The target is a calponin-homology domain of Fimbrin-3, an actin-bundling protein from Arabidopsis thaliana. Its site is a largely helical surface where the start of the chain lies beside residues from the far end of the domain.

Target sequence: LPPEKVLLKWMNFHLKKGGYKKTVGNFSSDLKDAQAYAYLLNVLAPEHCDPATLNAEDDLERANMVLEHAERMNCKRYLTAEEIVEGSSYLNLAFVAQIFHERN

The starting design is a minibinder of 76 residues: QPELSEEEAVEVMEEVAEETLEELAGVTDEVIIERTLVQALKRFMNAAGRFKGKKAQRRMVKQAKKVFIRLAKRVL

Folding the sequences together gives this model.
Amino acid sequence: LPPEKVLLKWMNFHLKKGGYKKTVGNFSSDLKDAQAYAYLLNVLAPEHCDPATLNAEDDLERANMVLEHAERMNCKRYLTAEEIVEGSSYLNLAFVAQIFHERN
Amino acid sequence: QPELSEEEAVEVMEEVAEETLEELAGVTDEVIIERTLVQALKRFMNAAGRFKGKKAQRRMVKQAKKVFIRLAKRVL
Repeated sequence: LPPEKVLLKWMNFHLKKGGYKKTVGNFSSDLKDAQAYAYLLNVLAPEHCDPATLNAEDDLERANMVLEHAERMNCKRYLTAEEIVEGSSYLNLAFVAQIFHERN
Repeated sequence: QPELSEEEAVEVMEEVAEETLEELAGVTDEVIIERTLVQALKRFMNAAGRFKGKKAQRRMVKQAKKVFIRLAKRVL
């Protein structure tokens, strides 16, 4: 599998375990609302996650919370919440790879 | 040690990007490729972080991300 597909496969495995009902097929449109990230981090590091993240109604607010939670698990803050919401594909790929590396 | 200009810092980022491409030549392990890309982004962002003015740092962060995106496109 190409490296980006390996990351998506890994991500979707944990998302399904956490009850996320969609499949993430790309690092852009499928991640813009930060909901997949919120589910992912809650599965991987619930001790660092605020439960309110799953229920945030604003995408930018949710993205900021996701980045804060990832930072608590030692993912340095290279992305901005705006870049998540804009669907910046290679930067989102880098962020998912950061999370993967920190947990594996 | 003289501090690098913005242009010189971008040149260093581009050199690191080229080194990364050479390092990944023939590499097929997806985890190694992804880890190496994250490490390159870290190096670019660290270089940008050495600039102290807020405006200069924002420009350099933008350049670091541009170099990373170009690198990632060539790798992936």

All structures and binding outcomes here are computed, and none has been measured. The binder's second helix runs from target Pro3, Val6 and Leu7, past Ala97, Phe100 and His101, to Tyr78. Its third helix and tail cover the area around target Glu83, Tyr90 and Ala94. Each variant is made from, and compared with, the best design so far, called the template.

With F68I, predicted affinity sinks far below that of the starting template. Binder Phe68, in the third helix, rests on target Ala94, and with isoleucine there is no reliable bound arrangement. A broad ring may fill the space over that small alanine in a way a shorter, branched side chain cannot.

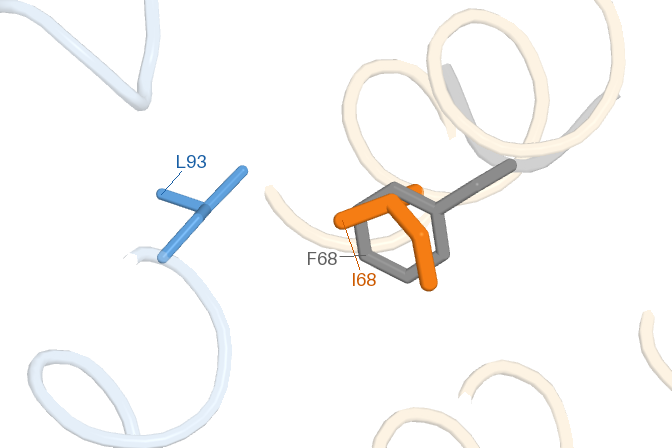
F68I near target Leu93, with the old side chain in gray, the new one in orange and the target residue in blue. Dashes in these pictures mark polar contacts in a single prediction; the text follows the consensus of the predictions, so the two can differ.

L41D and K65R together bring a large predicted loss in complex formation. Binder Leu41 lies against target Tyr78, while binder Lys65 hydrogen-bonds to that tyrosine's backbone, touches target Leu91 and forms a salt bridge with Glu83. The variant cannot be placed with confidence. Burying an aspartate against the ring could be costly, but the two changes cannot be judged separately.

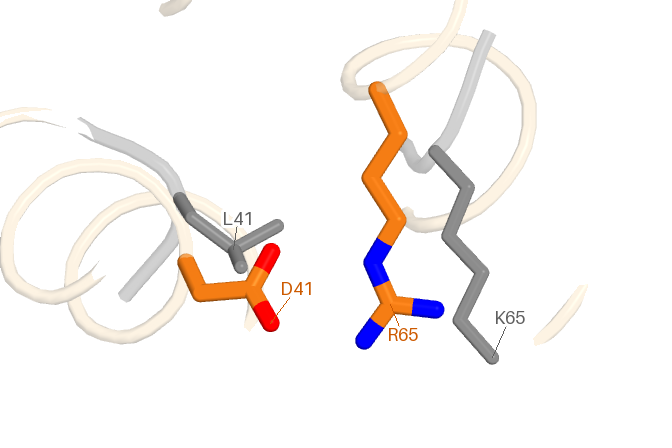
The binder's L41D and K65R changes in close-up.

What L4E and K42Q are expected to do to binding is leave it about as it is, so the template stays. Binder position 4 is in a loop with no lasting target contact, and Gln42 leans on target Tyr78 as the lysine did, suggesting that this contact needs no charge. The backbone of binder Arg35 gains a hydrogen bond to target His101, without evident benefit.

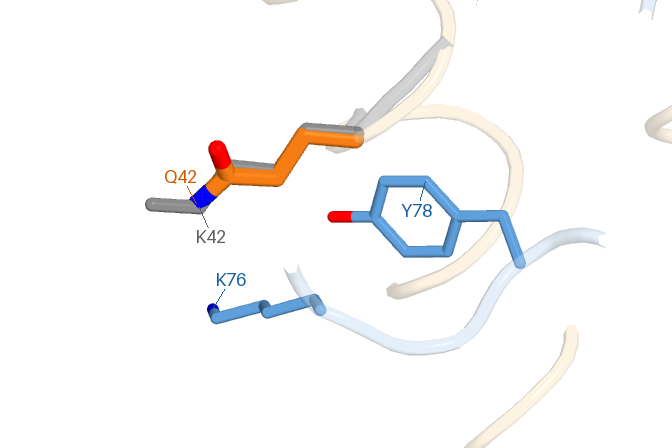
K42Q with target Lys76 and Tyr78.

Against the target, the R35H variant is predicted to perform better than the template. In the second helix, binder His35 keeps the arginine's contact with target His101 and adds a hydrogen bond to it through its own backbone. That bond also appeared in the previous variant, so the advantage may lie in a compact, mostly uncharged side chain. R35H is carried forward.

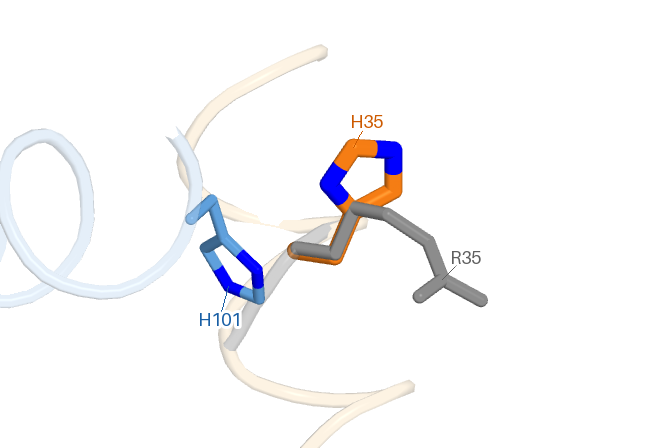
R35H beside target His101.

In modelled binding, the E30P variant is greatly improved. Binder Pro30 sits early in the second helix and meets target Pro3 and Val6, as the glutamate did. Proline is well tolerated in a helix's first turn, and its small, rigid ring plausibly suits this nonpolar patch. Nearby, binder Glu34 now touches and hydrogen-bonds to target His101, while binder His35 loses its backbone bond. E30P joins the template.

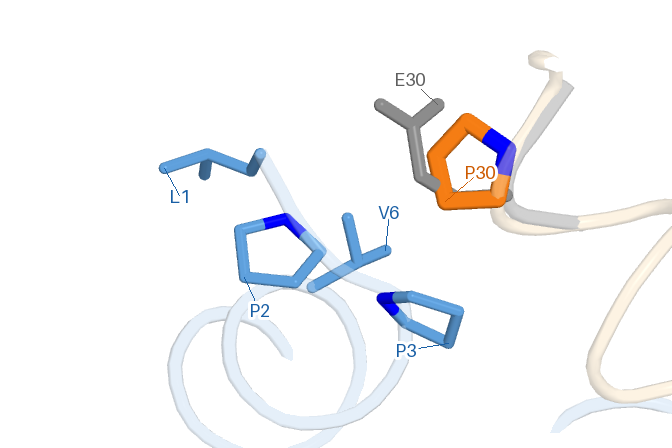
E30P with target Leu1, Pro2, Pro3 and Val6.

The L76K variant's computed affinity falls far below the template's. Leu76, the binder's terminal residue, nestles among target Pro3, Glu4, Tyr90 and Leu93, and lysine leaves no trustworthy model of the complex. This mostly nonpolar pocket probably offers a charged group too little to replace the water around it.

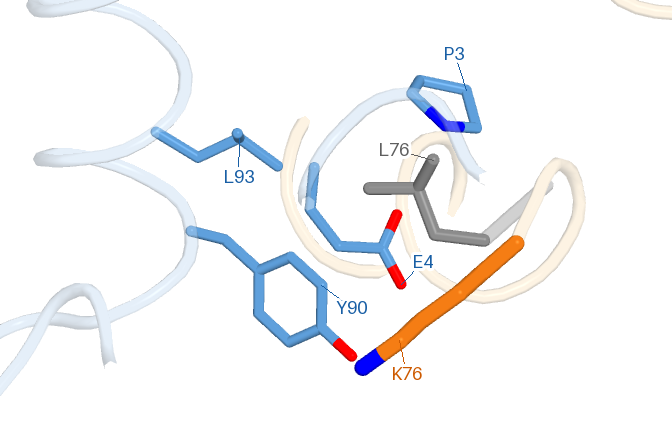
L76K among target Pro3, Glu4, Tyr90 and Leu93.

V31L makes no real difference to predicted complex formation and is not kept. Valine and leucine at this second-helix position both touch target Phe100, so there seems to be room for an extra carbon but no reward for it.

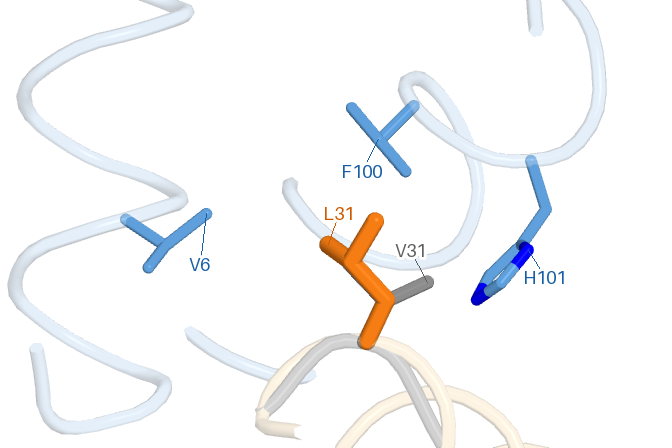
V31L with target Val6, Phe100 and His101.

The expected effect of E34Y with H35K is to weaken binding. Binder Tyr34 gives up target His101, reaches Leu93 and hydrogen-bonds to the backbone of Pro3 and Glu4, while binder Lys35 stays against target His101. New contacts form with target Gln98 and Leu91, but binder Pro30 leaves target Pro3, and binder Phe68 and Leu76 leave target Tyr90. The packing lost may outweigh the bonds gained, though neither change can be blamed alone.

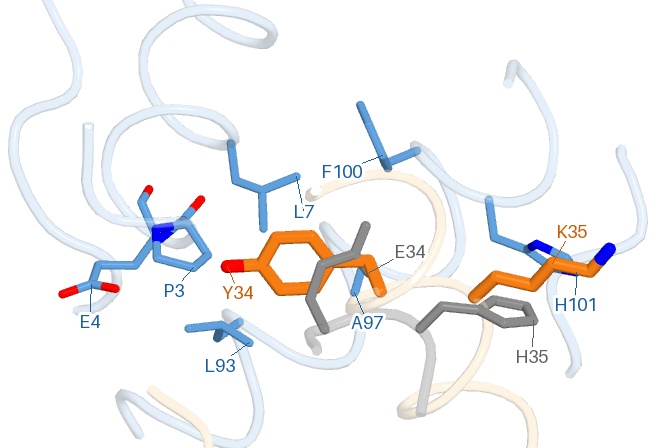
E34Y and H35K with target Pro3, Glu4, Leu7, Leu93 and His101.

The variant carrying V38L and K73I performs far worse than the template in the prediction. Binder Val38 sits on target Ala97 and binder Lys73 on target Tyr90, and with both replaced no dependable complex emerges. Leucine might crowd the close approach to the alanine, but there are no new contacts against which to check that idea.

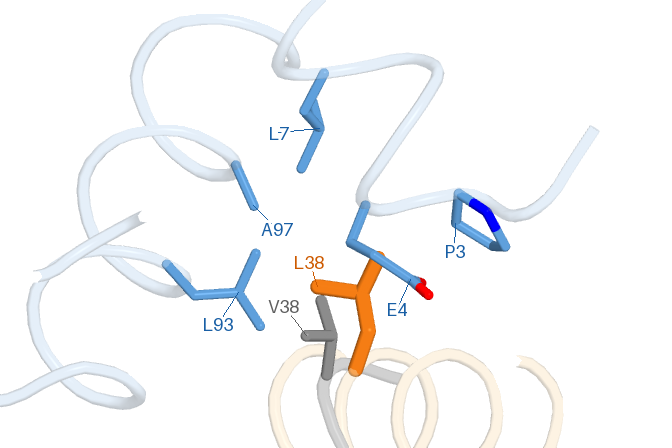
V38L with target Pro3, Leu7, Leu93 and Ala97.

With I33L, modelled binding is impaired. Both side chains touch target Pro3 from the second helix, so the contacts do not explain the result. One possibility is that branching close to the backbone, as in isoleucine, fits this spot better.

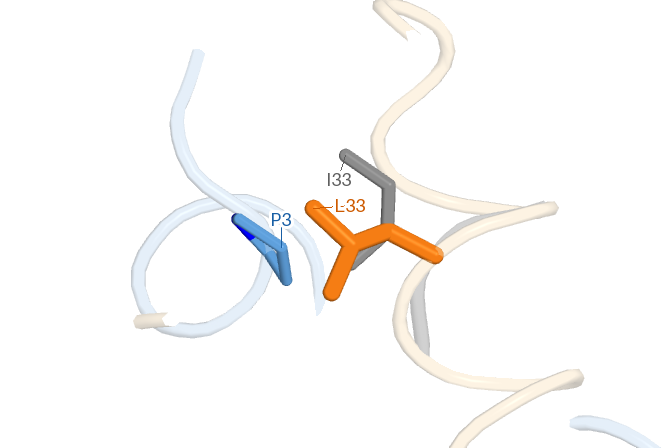
I33L beside target Pro3.

With E34L and F51A, predicted affinity rises above the template's. Binder Leu34 keeps target Pro3 and Leu7 but gives up the glutamate's contacts with Ala97 and His101, hydrogen bond included. Binder Ile69 also picks up target Leu91. Binder position 51 is in a loop and makes no steady contact either way, so a better nonpolar match at 34 is the likelier cause, although it is not tested alone. Both changes enter the template.

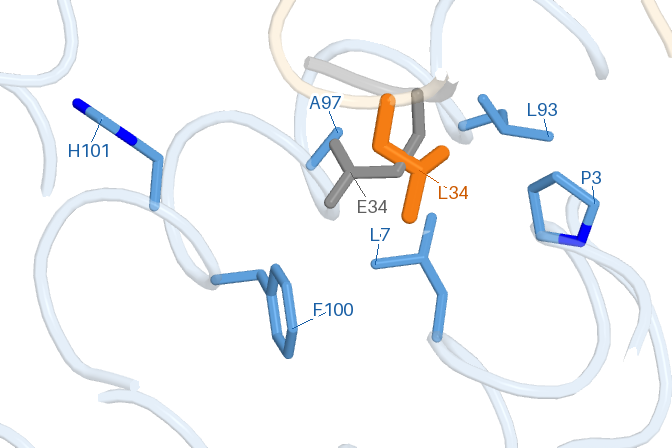
E34L with target Pro3, Leu7, Ala97 and His101.

For P30M with L76H, the computed consequence is a large loss in complex formation. Binder Met30 still meets target Pro3 and Val6, but binder His76 only grazes target Pro3 and Glu4 and no longer reaches Tyr90 or Leu93. Binder Ile33 also comes away from target Pro3. As with L76K, a polar residue seems ill suited to the terminal pocket, though the methionine may share the blame.

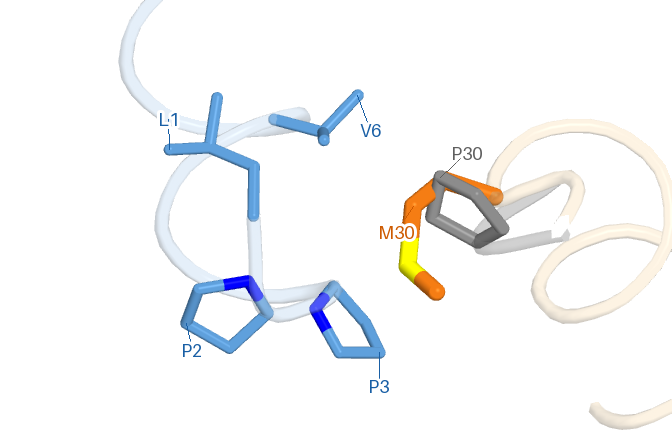
P30M with target Leu1, Pro2, Pro3 and Val6.

P30L on its own is predicted to weaken binding. Leucine keeps the contacts with target Pro3 and Val6, yet binder Ile69 loses target Leu91 and binder Leu76 loses target Glu4. Being nonpolar is apparently not enough at position 30, and proline's shape or stiffness may help seat the rest of the binder.

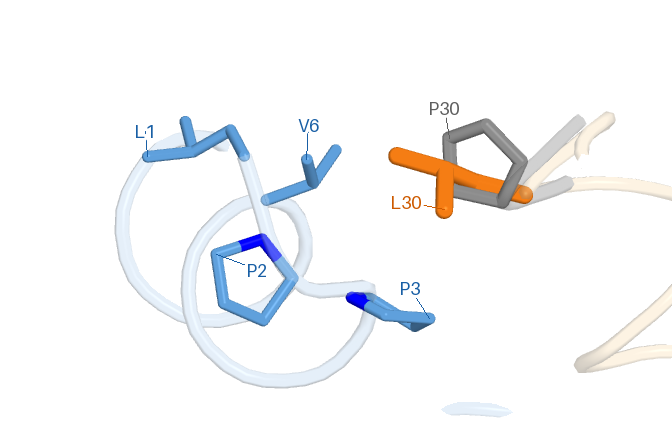
P30L with target Leu1, Pro2, Pro3 and Val6.

Against the target, the A72P variant is expected to do worse than the template. Binder Pro72 still touches target Tyr90, and the second helix gains contacts with target Phe100 and His101, but binder Leu76 slips off target Tyr90 and Leu93. This far into the third helix, proline removes a backbone hydrogen bond and may redirect the tail.

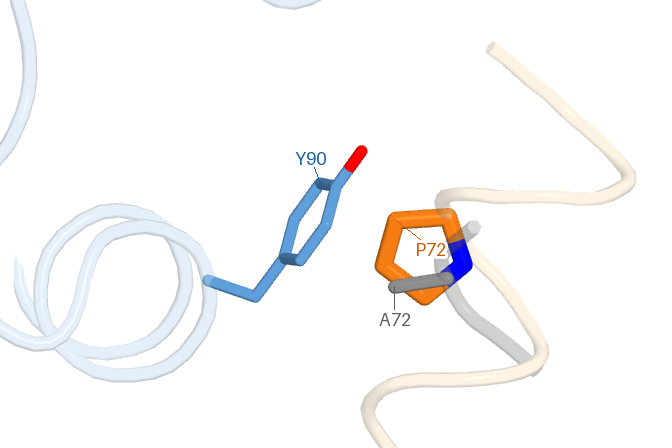
A72P beside target Tyr90.

Binding-wise, the A72Y variant is modelled as essentially unchanged. Binder Tyr72 keeps target Tyr90, adds Leu93 and hydrogen-bonds to Glu4, and the second helix gains contacts with target Val6 and Phe100. In exchange, binder Leu76 loses target Pro3 and Glu4, and binder Ile69 loses target Leu91. Gains and losses appear to cancel, and the template keeps its alanine.

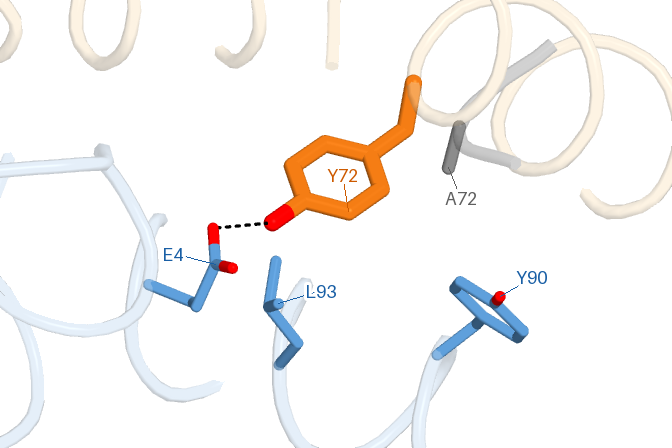
A72Y with target Glu4, Tyr90 and Leu93.

With L34R and K65R, computed affinity drops far below the template's. Binder Arg65 reproduces the lysine's contacts, salt bridge included. Binder Arg34 holds target Leu7 but loses Pro3, and binder Leu76 parts from target Glu4. This points to a charge misplaced on a nonpolar patch at 34, but K65R, also present in an earlier poor variant, cannot be cleared.

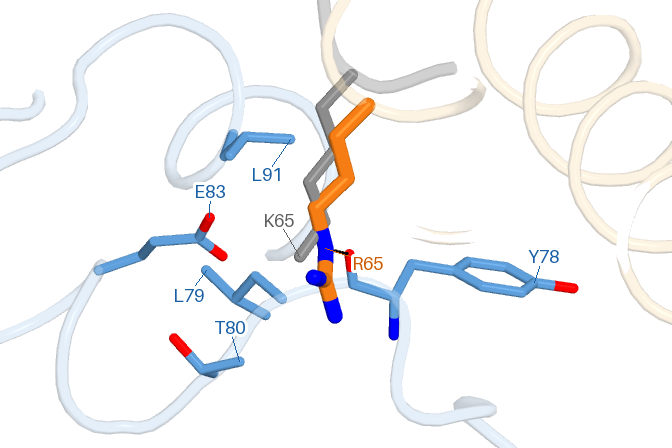
K65R with target Tyr78, Glu83 and Leu91.

I33V with H35L makes no appreciable difference to predicted complex formation, and the template stands. Binder Val33, branched near the backbone like isoleucine, stays on target Pro3. Binder Leu35 lies against target His101 without the hydrogen bond that histidine makes in the current template, which suggests that the bond is dispensable.

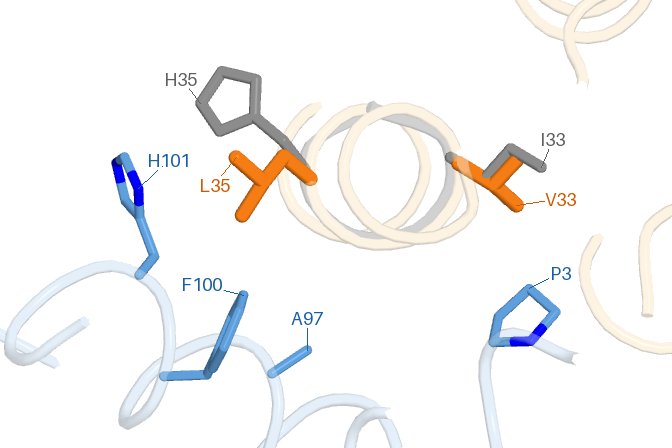
I33V and H35L with target Pro3, Ala97, Phe100 and His101.

K73A is expected to leave binding much as it is, and is not adopted. Alanine at the end of the third helix still touches target Tyr90, so the lysine's long chain and charge probably add little.

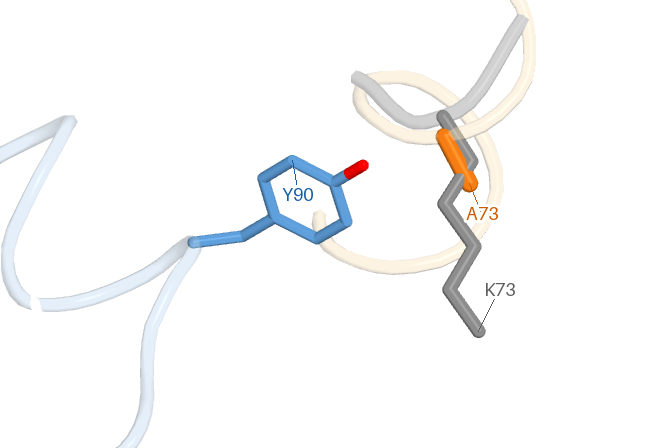
K73A beside target Tyr90.

The variant with M45I and K65W is predicted to perform far worse than the template. Binder Ile45 stays on target Tyr78. Binder Trp65 keeps the hydrogen bond to that residue's backbone and lies against target Tyr78, Leu91 and Ala94, but the salt bridge to Glu83 is gone. The binder shifts, pulling its Lys42 off target Tyr78 and its Leu76 off target Glu4 and Tyr90. Added bulk and lost charge at 65 are plausible causes, though M45I may contribute.

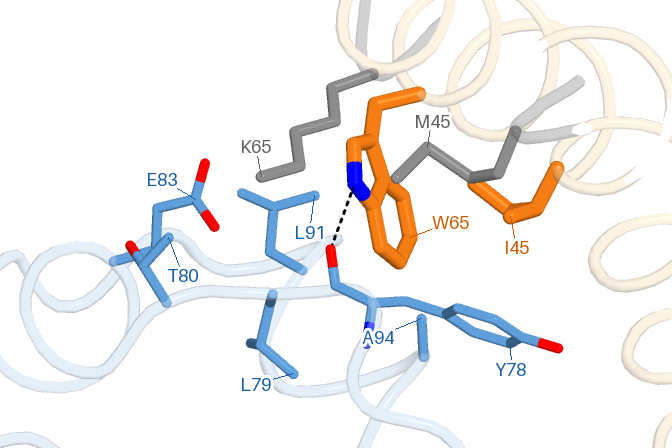
M45I and K65W with target Tyr78, Glu83, Leu91 and Ala94.

The best design overall carries E30P, E34L, R35H and F51A. It has a confidently modelled interface and is predicted to bind far better than the start.

Its sequence is: QPELSEEEAVEVMEEVAEETLEELAGVTDPVIILHTLVQALKRFMNAAGRAKGKKAQRRMVKQAKKVFIRLAKRVL

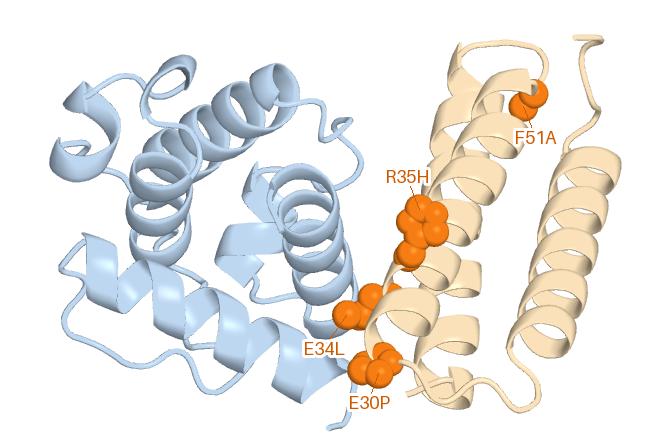
The whole final complex, with the target in pale blue, the binder in pale orange and the side chains that differ from the start as orange spheres.

For this target, the predictions favor a binder that covers the patch around target Pro3, Val6 and Leu7 with well-fitted nonpolar side chains: proline at binder position 30, isoleucine or perhaps valine at 33, and leucine at 34. At binder position 35, facing target His101, they prefer histidine to arginine, and leucine appears acceptable. Along the third helix and tail they favor phenylalanine at 68 over target Ala94, and leucine at 76 against target Tyr90 and Leu93. On the weaker evidence of paired changes, they also favor keeping binder Val38 on target Ala97, binder Leu41 and Met45 on target Tyr78, and binder Lys65 paired with target Glu83. Binder positions 31, 42, 72 and 73 allow some freedom. The things to avoid are polar residues at 76, proline late in the third helix, and probably charge at 34 or 41 and bulky rings at 34 or 65, where added contacts come with the loss of existing ones.